The target is a UBC core domain-containing protein from Ascomycota, and the binder is a 70-residue minibinder.

Target sequence: MSSIRNKRLAKELKTISTQSHRGISVSAPSLEEILVVLEISDNPLYGDRYTLRMRVPAQYPIESPETQFIVTAGSPRVPLHPHVYSNGHICLDILYSGWSPVHGIMSLALSIQSMLAGNTLAQRPPDDEQYSGRVGAQSSKKTQFVFHDDTV

Starting binder sequence: DDDEYYRYFELFVYLLQLKSRIPPDDRAGQRYFRRAARRVDRRSRRAWRRDPEARPFYRYFRRRLFYRPR

Folding the sequences together gives this model.
């Protein structure tokens, strides 16, 4: 494992442990896997707890964490959102083309919390059934997302 | 000594942040940034060379900090 990845992540986790962010709880079972529990206080569409799994690659932070929603006992469902697939994959540019090393675990968590907080449409992406059936458990970093309806 | 390249890594991340805040039409700011970034790059090369696992990180920063559009 890269010493840069480990040092950067350790510094991030220490900062997170000393700071409080409303509706965001971070735990690190290992240096390769980070769990984030989100609560959305400002949007009645999102009354559950939602868990993100972030898998931290060897070249983090020049590569983004592989991030998706997962179902756990405390987080019973993947949030319904036009950019969140039913398999938990998230169509958000900060995870892909918009990523840079200036972002980190907390900034990702905040971006995703904000995406949910600002949403008013309780629906899946229009290609959800095709996408979820086609990719199965494949990594979201190996998937090509289709962005529709930019003209609406 | 072992932490020297990590301090340069942090400096390069900071340089990326600075670059993103400089308006494309601010010629004086762009020149100042390039001069500062080249100074940091020259000072950092010995540290980056010591660790082959750091090479992908250094290559990434070089591409992002010193890109010149045609």
């Amino acid at each position: 494992m890269s010493s840069i990845r480990n040092k950067r992540l350790a510094k991030e986790l220490k900062t997170i442990s000393t700071q409080s962010h409303r509706g965001i709880s971070v735990s690190a079972p290992s240096l390769e896997e980070i769990l984030v529990v989100l609560e959305i206080s400002d949007n009645p569409l999102y009354g559950d707890r939602y868990t993100l799994r972030m898998r931290v690659p060897a070249q983090y932070p020049i590569e983004s964490p592989e991030t998706q929603f997962i179902v756990t006992a405390g987080s019973p469902r993947v949030p319904l959102h036009p950019h969140v697939y039913s398999n938990g994959h998230i169509c958000l540019d900060i995870l892909y083309s918009g990523w840079s090393p200036v972002h980190g675990i907390m900034s990702l968590a905040l971006s995703i919390q904000s995406m949910l907080a600002g949403n008013t449409l309780a629906q899946r992406p229009p290609d959800d059934e095709q996408y979820s059936g086609r990719v199965g458990a494949q990594s979201s970093k190996k998937t090509q997302f289709v962005f529709h309806d930019d003209t609406v | 000594d072992d932490d020297e390249y990590y301090r340069y890594f942090e400096l390069f991340v900071y340089l990326l942040q600075l670059k993103s805040r400089i308006p494309p039409d601010d010629r004086a700011g762009q020149r100042y940034f390039r001069r500062a970034a080249r100074r940091v790059d020259r000072r950092s090369r010995r540290a980056w060379r010591r660790d082959p696992e750091a090479r992908p990180f250094y290559r990434y920063f070089r591409r992002r900090l010193f890109y010149r559009p045609r």

No binding measurements support anything below: the structures and the outcomes alike are computed predictions.

## Variant 1: Y6F + E53F + F57Y

Three binder positions changed in the starting design. On helix 1, Tyr6 packed against the target's Ile4, Lys7 and Arg8, and its side chain hydrogen-bonded to the backbone of Arg8. On helix 3, Glu53 only grazed the target's first residues, while Phe57 sat against Ser2, Ile4, Gln59 and Ile62.

The combination was predicted to be advantageous and became the best design so far. Phe6 kept Lys7 and Arg8 but gave up the hydrogen bond. Phe53 now packed on Ser2, and Tyr57 kept its neighbors, added Tyr60, and hydrogen-bonded through its side chain to the backbone of Ala58 and Tyr60. A likely reason is that Tyr57 offered both an aromatic face and a polar group, though the three substitutions were not separated.

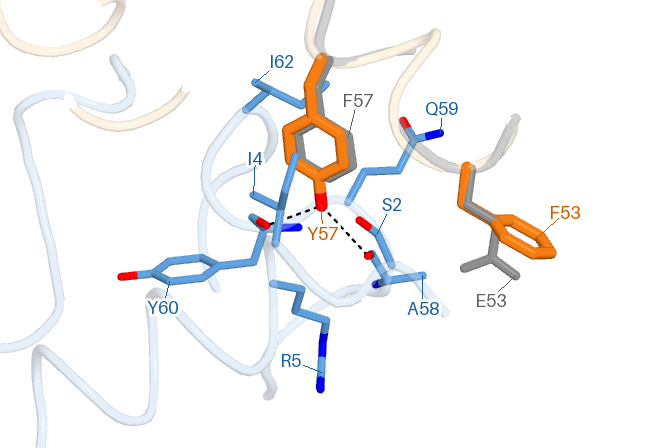
F57Y and E53F beside the target's Ser2, Ile4, Gln59 and Ile62, with the old side chains in gray, the new ones in orange and the target in blue. Only one of the repeated predictions is pictured each time, with dashes for its possible hydrogen bonds; the discussion ignores those that don't recur across predictions.

## Variant 2: Y5F + F6L + F9A

All three substitutions fell on helix 1. Tyr5 hydrogen-bonded to the target's Ser3 and packed on Ile4; Phe6 lay against Lys7 and Arg8; Phe9 covered Ile4, Arg8 and Pro61.

The variant was predicted to be strongly damaging, so the best design so far stayed in place. The model no longer placed the binder reliably, leaving no new contacts to interpret. Two aromatic side chains had shrunk at once, which probably removed too much nonpolar surface.

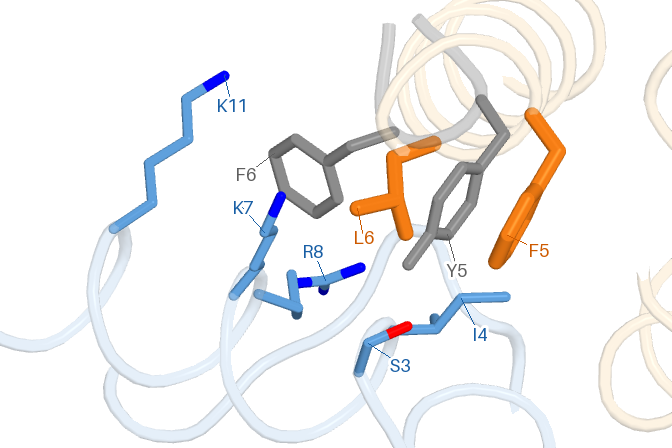
F6L and Y5F near the target's Ser3, Ile4, Lys7 and Arg8.

## Variant 3: D3N + V13M + A54G

Asp3, in the loop before helix 1, formed a salt bridge with the target's Lys7. Val13 packed on Pro101 and Val102, and Ala54 on helix 3 just reached Ile4.

This combination ranked far worse and was not carried forward. Asn3 still hydrogen-bonded to Lys7, but without a charge. Met13 held both of its neighbors, Gly54 had no lasting contact, and Phe9 and Leu16 lost their packing on Arg8 and Pro101. Losing the negative charge opposite a lysine may have contributed, but the other two substitutions could have too.

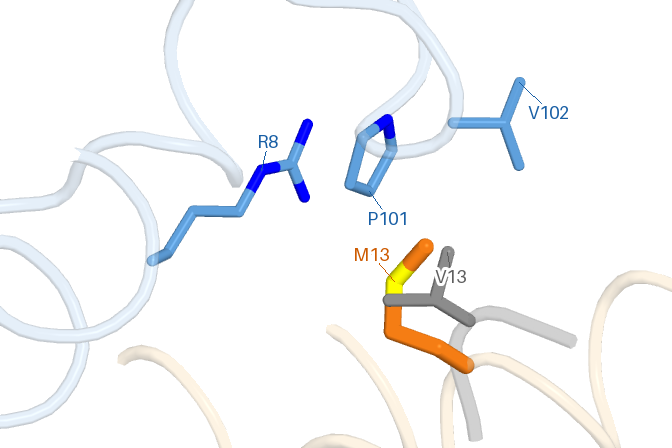
V13M against the target's Pro101 and Val102.

## Variant 4: A47L + R64E

Ala47 on helix 2 had no lasting contact with the target, and Arg64 on helix 3 only brushed Trp99.

The pair was predicted to be tolerated, with no real change in rank, and the best design so far was kept. Neither Leu47 nor Glu64 made a lasting contact, which fits positions that contributed little to the interface.

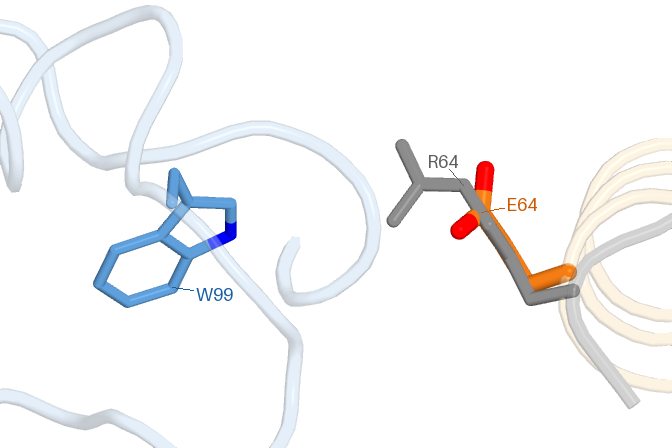
R64E near the target's Trp99.

## Variant 5: E10P + L16F + D51E

Glu10 on helix 1 formed a salt bridge with the target's Lys11. Leu16, further along the same helix, packed on Pro101, and Asp51, in a loop, lightly touched Ser3.

The variant was predicted to destabilize the complex severely and was set aside. No dependable placement of the binder emerged. Proline fits poorly inside a helix, and this one also removed a charge facing Lys11, so E10P is a plausible culprit, though not an isolated one.

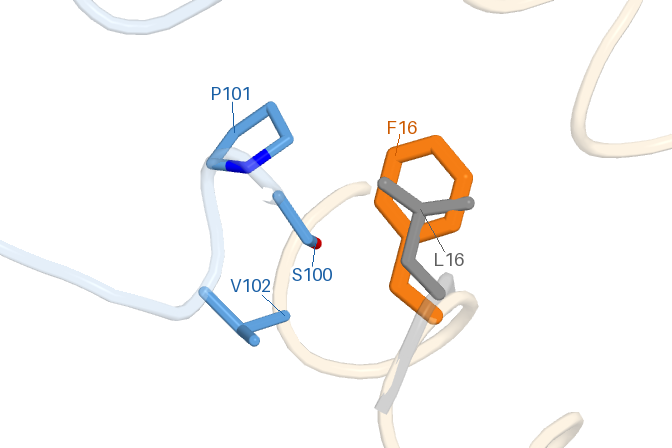
L16F beside the target's Ser100, Pro101 and Val102, with the variant laid onto the earlier design's pose.

## Variant 6: V13T + D51E

Val13 again started from its packing on the target's Pro101 and Val102, and Asp51 from its slight touch on Ser3.

The outcome was about level: the substitutions were predicted to be tolerated, and the best design so far did not change. Thr13 kept both neighbors, probably because it is close to valine in size. Glu51 made no lasting contact. Elsewhere, Phe6 gained Ile4 and Lys11 and Phe53 gained Ser3, while Trp48 lost Ile4 and the backbone of Asp2 lost its hydrogen bond to Lys7.

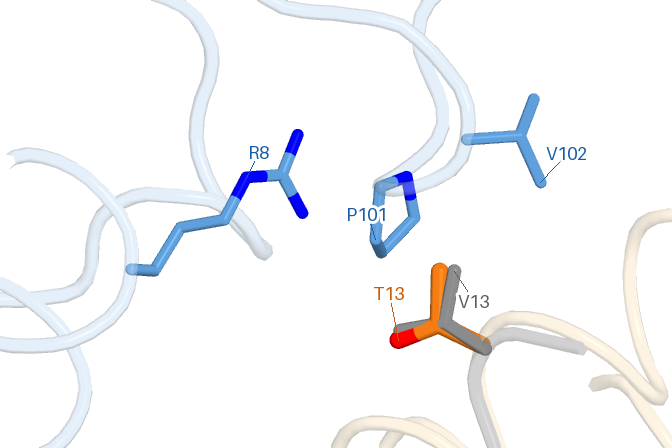
V13T against the target's Pro101 and Val102.

## Variant 7: Y5F + E10R

Tyr5 contributed its hydrogen bond to the target's Ser3 and its packing on Ile4; Glu10 contributed its salt bridge with Lys11.

Together these substitutions were predicted to be strongly damaging, and the variant was dropped. Phe5 still packed on Ile4 but had lost Ser3. Arg10 lay along Lys11, placing two positive charges close together, and Phe9 no longer packed on Arg8. Charge repulsion at Lys11 is the simplest explanation.

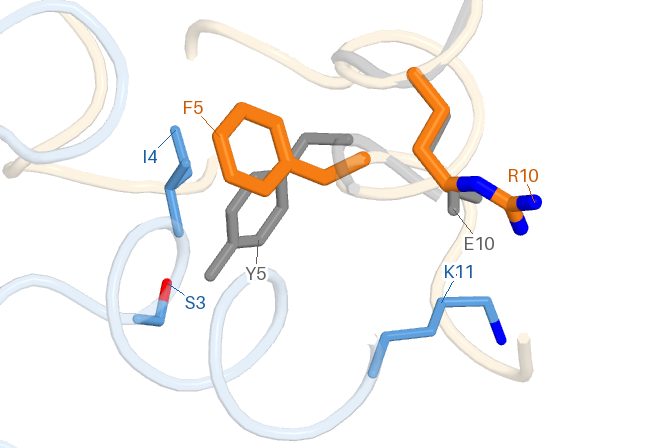
Y5F and E10R near the target's Ser3, Ile4 and Lys11.

## Variant 8: Y5F + F6L

This variant joined two neighboring substitutions on helix 1. Tyr5 touched the target's Ser3 and Ile4, and Phe6 packed on Lys7 and Arg8.

It ranked far worse, leaving the best design so far as it was. Phe5 kept Ile4, but Leu6 had no lasting contact. Asp2 and Asp3 both lost their bonds to Lys7, and Phe9 lost Arg8, while Tyr57 gained a hydrogen bond to Ser2. Leucine was probably too small to replace the aromatic ring at position 6.

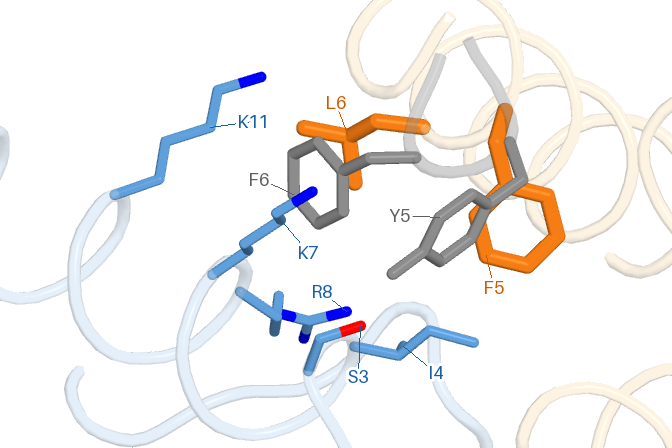
Y5F and F6L beside the target's Ser3, Ile4, Lys7 and Arg8.

## Variant 9: Y5F + E10L + Q17I

Here Tyr5 and Glu10 changed along with Gln17, which sat further down helix 1 and reached the target's Val102 only weakly.

The predicted effect was strongly damaging, and nothing was carried forward. Ile17 did pack on Val102. Leu10, however, scarcely reached Lys11, Phe5 had no lasting contact, and Trp48 lost Ile4. A nonpolar leucine could not replace the salt bridge, which may have outweighed the gain at position 17.

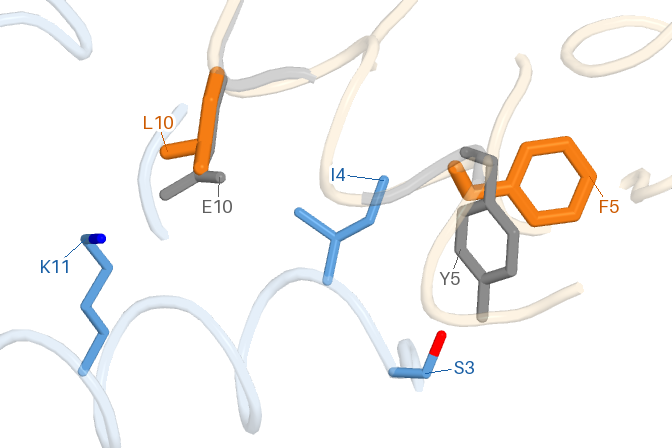
Y5F and E10L near the target's Ser3, Ile4 and Lys11.

## Variant 10: F6Y + V13W

F6Y restored the starting residue at a position packed on the target's Lys7 and Arg8. V13W put a much larger side chain where valine met Pro101 and Val102.

The pair was predicted to destabilize the complex strongly, so the best design so far remained. The binder had no trustworthy placement. Because Tyr6 had been accommodated in the starting design, the bulk of Trp13 is the likelier problem, but this remains an inference.

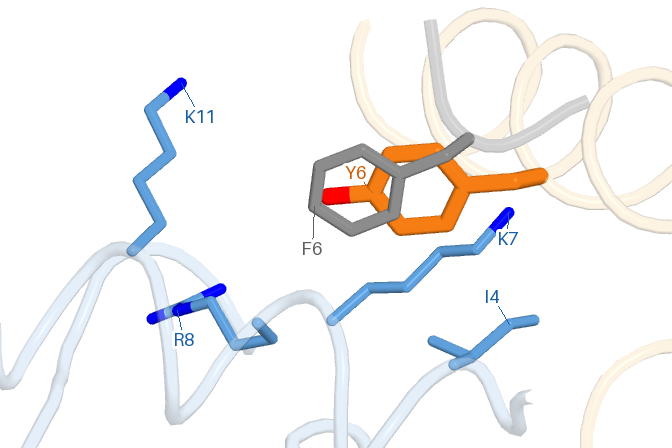
F6Y near the target's Ile4, Lys7, Arg8 and Lys11.

## Variant 11: V13I + F53V + R64F

Val13 packed on the target's Pro101 and Val102, Phe53 on Ser2, and Arg64 only skimmed Trp99.

The variant ranked worse, though not drastically, and was not kept. Ile13 held both of valine's contacts. Val53 was reduced to a faint touch on Met1, and Phe64 made no lasting contact. The smaller side chain at position 53 is a reasonable suspect.

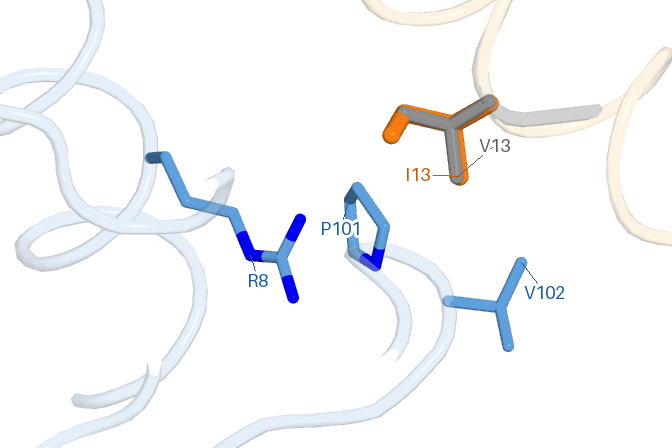
V13I against the target's Pro101 and Val102.

## Variant 12: F9M + Y57S

Phe9 covered the target's Ile4, Arg8 and Pro61. Tyr57 packed on Ser2, Ile4, Gln59, Tyr60 and Ile62, and its side chain hydrogen-bonded to the backbone of Ala58 and Tyr60.

Replacing both was predicted to be strongly damaging, and the best design so far stood. The model gave no reliable arrangement to examine. Two aromatic rings had gone, and serine is far too small to cover what tyrosine did.

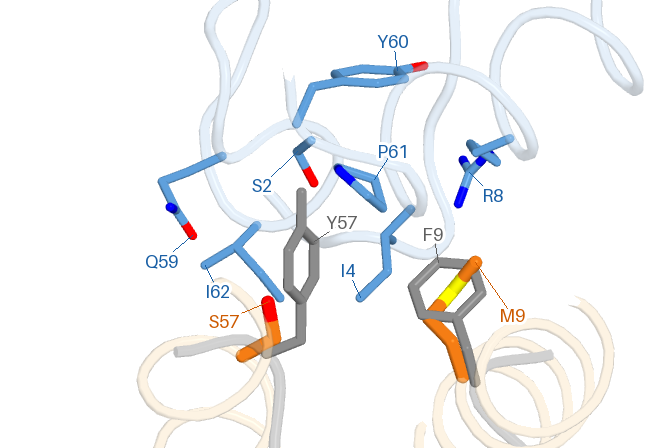
Y57S and F9M among the target's Ile4, Arg8, Gln59, Pro61 and Ile62.

## Variant 13: E10Y + A54F

Glu10 held its salt bridge with the target's Lys11, and Ala54 lightly touched Ile4.

The variant ranked far worse and was discarded, despite several new contacts. Tyr10 packed on and hydrogen-bonded to Lys11, Phe54 packed on Ile4, and Phe61 reached Pro101. In exchange, Tyr5 lost Ile4, Tyr57 lost Tyr60, and the backbone bond from Asp2 to Lys7 disappeared. Tyrosine lacks glutamate's negative charge, which may matter more beside a lysine than added surface.

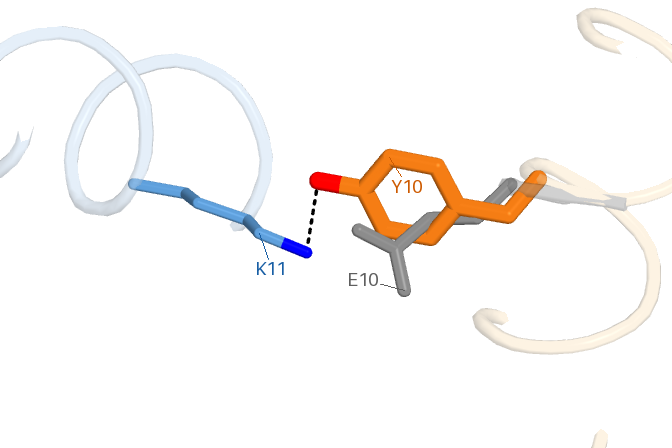
E10Y beside the target's Lys11.

## Variant 14: D2Y + Y57S

Asp2, in the leading loop, hydrogen-bonded to the target's Lys7 through its backbone. Tyr57 had its broad set of contacts around Ile4, Gln59 and Ile62.

This pair was also predicted to be strongly damaging, with no change to the best design so far. Again the binder could not be placed with confidence. The loss of tyrosine's ring and hydrogen bonds at position 57 is a likely cause, although D2Y was not tested separately.

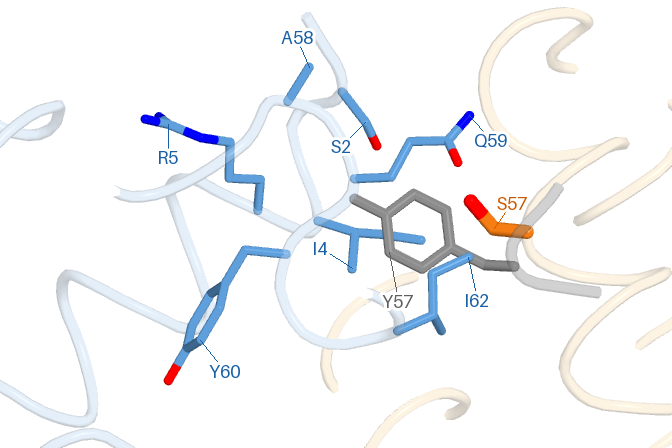
Y57S near the target's Ser2, Ile4, Gln59 and Ile62, with the variant laid onto the earlier design's pose.

## Variant 15: Y5N + R64E

Tyr5 hydrogen-bonded to the target's Ser3 and packed on Ile4. Arg64 made only slight contact with Trp99.

The variant was predicted to be advantageous and became the best design so far. Asn5 merely grazed Ile4, and Glu64 had no lasting contact, while Phe6 gained Lys11 and Phe61 gained Pro101. The direct contacts do not explain the improvement; they suggest only that Tyr5's interactions were dispensable.

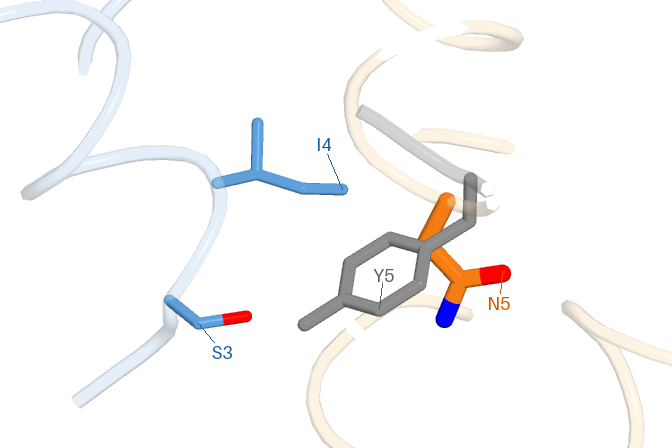
Y5N near the target's Ser3 and Ile4.

## Variant 16: E10W + V13K + Q17L

Three helix 1 positions changed: Glu10, paired with the target's Lys11; Val13, packed on Pro101 and Val102; and Gln17, packed on Val102.

The combination was predicted to be strongly damaging and went no further. No credible placement remained. Trp10 removed a useful negative charge, and Lys13 put a positive charge at a nonpolar contact, so either could have contributed.

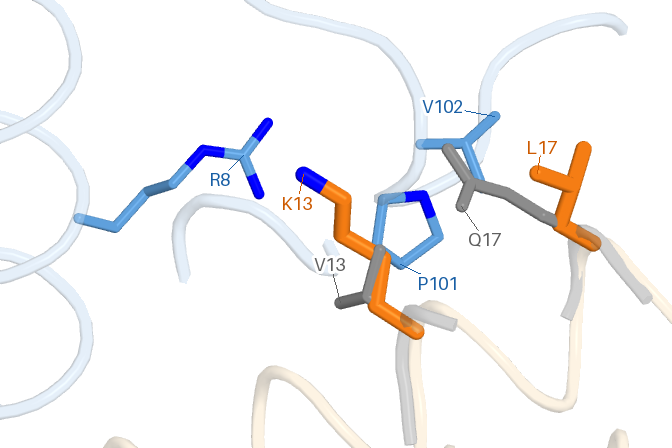
V13K and Q17L near the target's Arg8, Pro101 and Val102.

## Variant 17: N5L + Q30L

Asn5 scarcely touched the target's Ile4, and Gln30 on helix 2 had no lasting contact.

These substitutions were predicted to stabilize the complex, and the variant became the best design so far. Leu5 packed on Ile4, a sensible match of two nonpolar side chains. Leu30 still touched nothing lasting, while Gln17 lost Val102 and Phe61 lost Pro101. Any contribution from Q30L is not visible in the contacts.

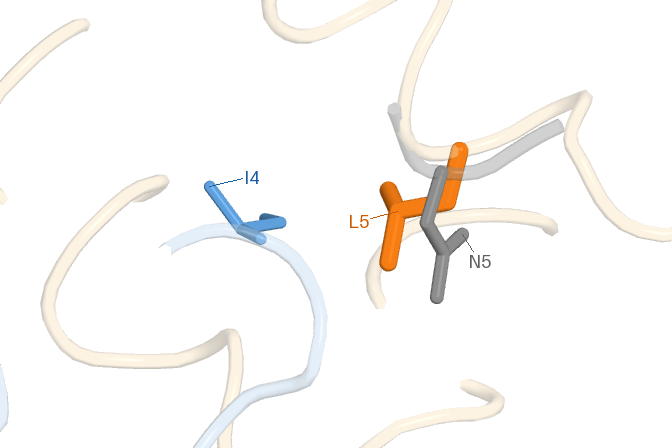
N5L against the target's Ile4.

## The best design overall

The last variant was the best overall, and it ranked far better than the starting design. It carried Y5L + Y6F + Q30L + E53F + F57Y + R64E, and its interface was predicted with confidence.

Final binder sequence: DDDELFRYFELFVYLLQLKSRIPPDDRAGLRYFRRAARRVDRRSRRAWRRDPFARPYYRYFRRELFYRPR

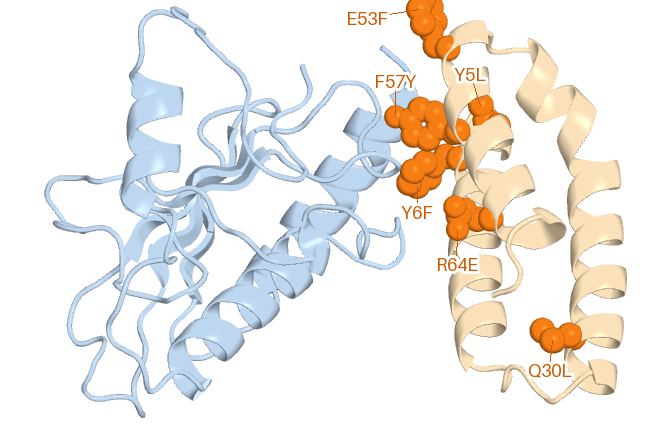
The whole final complex, with the target in pale blue, the binder in pale orange and the side chains that differ from the start as orange spheres.

## What this target wants from a binder

The predictions favor negative charge facing the target's lysines: Asp3 toward Lys7 and Glu10 toward Lys11. Every replacement of Glu10 (proline, arginine, leucine, tyrosine or tryptophan) came in a variant that ranked far worse, though always alongside other substitutions.

Around the target's Ile4, they favor nonpolar and aromatic side chains. Leucine suited position 5 in the final design, and phenylalanine is the choice at positions 6 and 9, where smaller or more flexible replacements appeared only in failing combinations. Phe53 adds packing on Met1 and Ser2. Tyr57 looks especially valuable for joining a broad aromatic contact to hydrogen bonds, and both variants with serine there fared badly.

Near Pro101 and Val102, position 13 favors a compact side chain: valine works and threonine was tolerated, while tryptophan and lysine are best avoided. Leu16 and Tyr60 also pack here, and Trp48 packs on Ile4; these are sensible to keep, although Leu16 was changed only once, in a combination, and the other two never were.

Positions 47 and 64 seem more permissive. More contacts did not always bring a better rank, so the character of a contact deserves as much attention as its presence.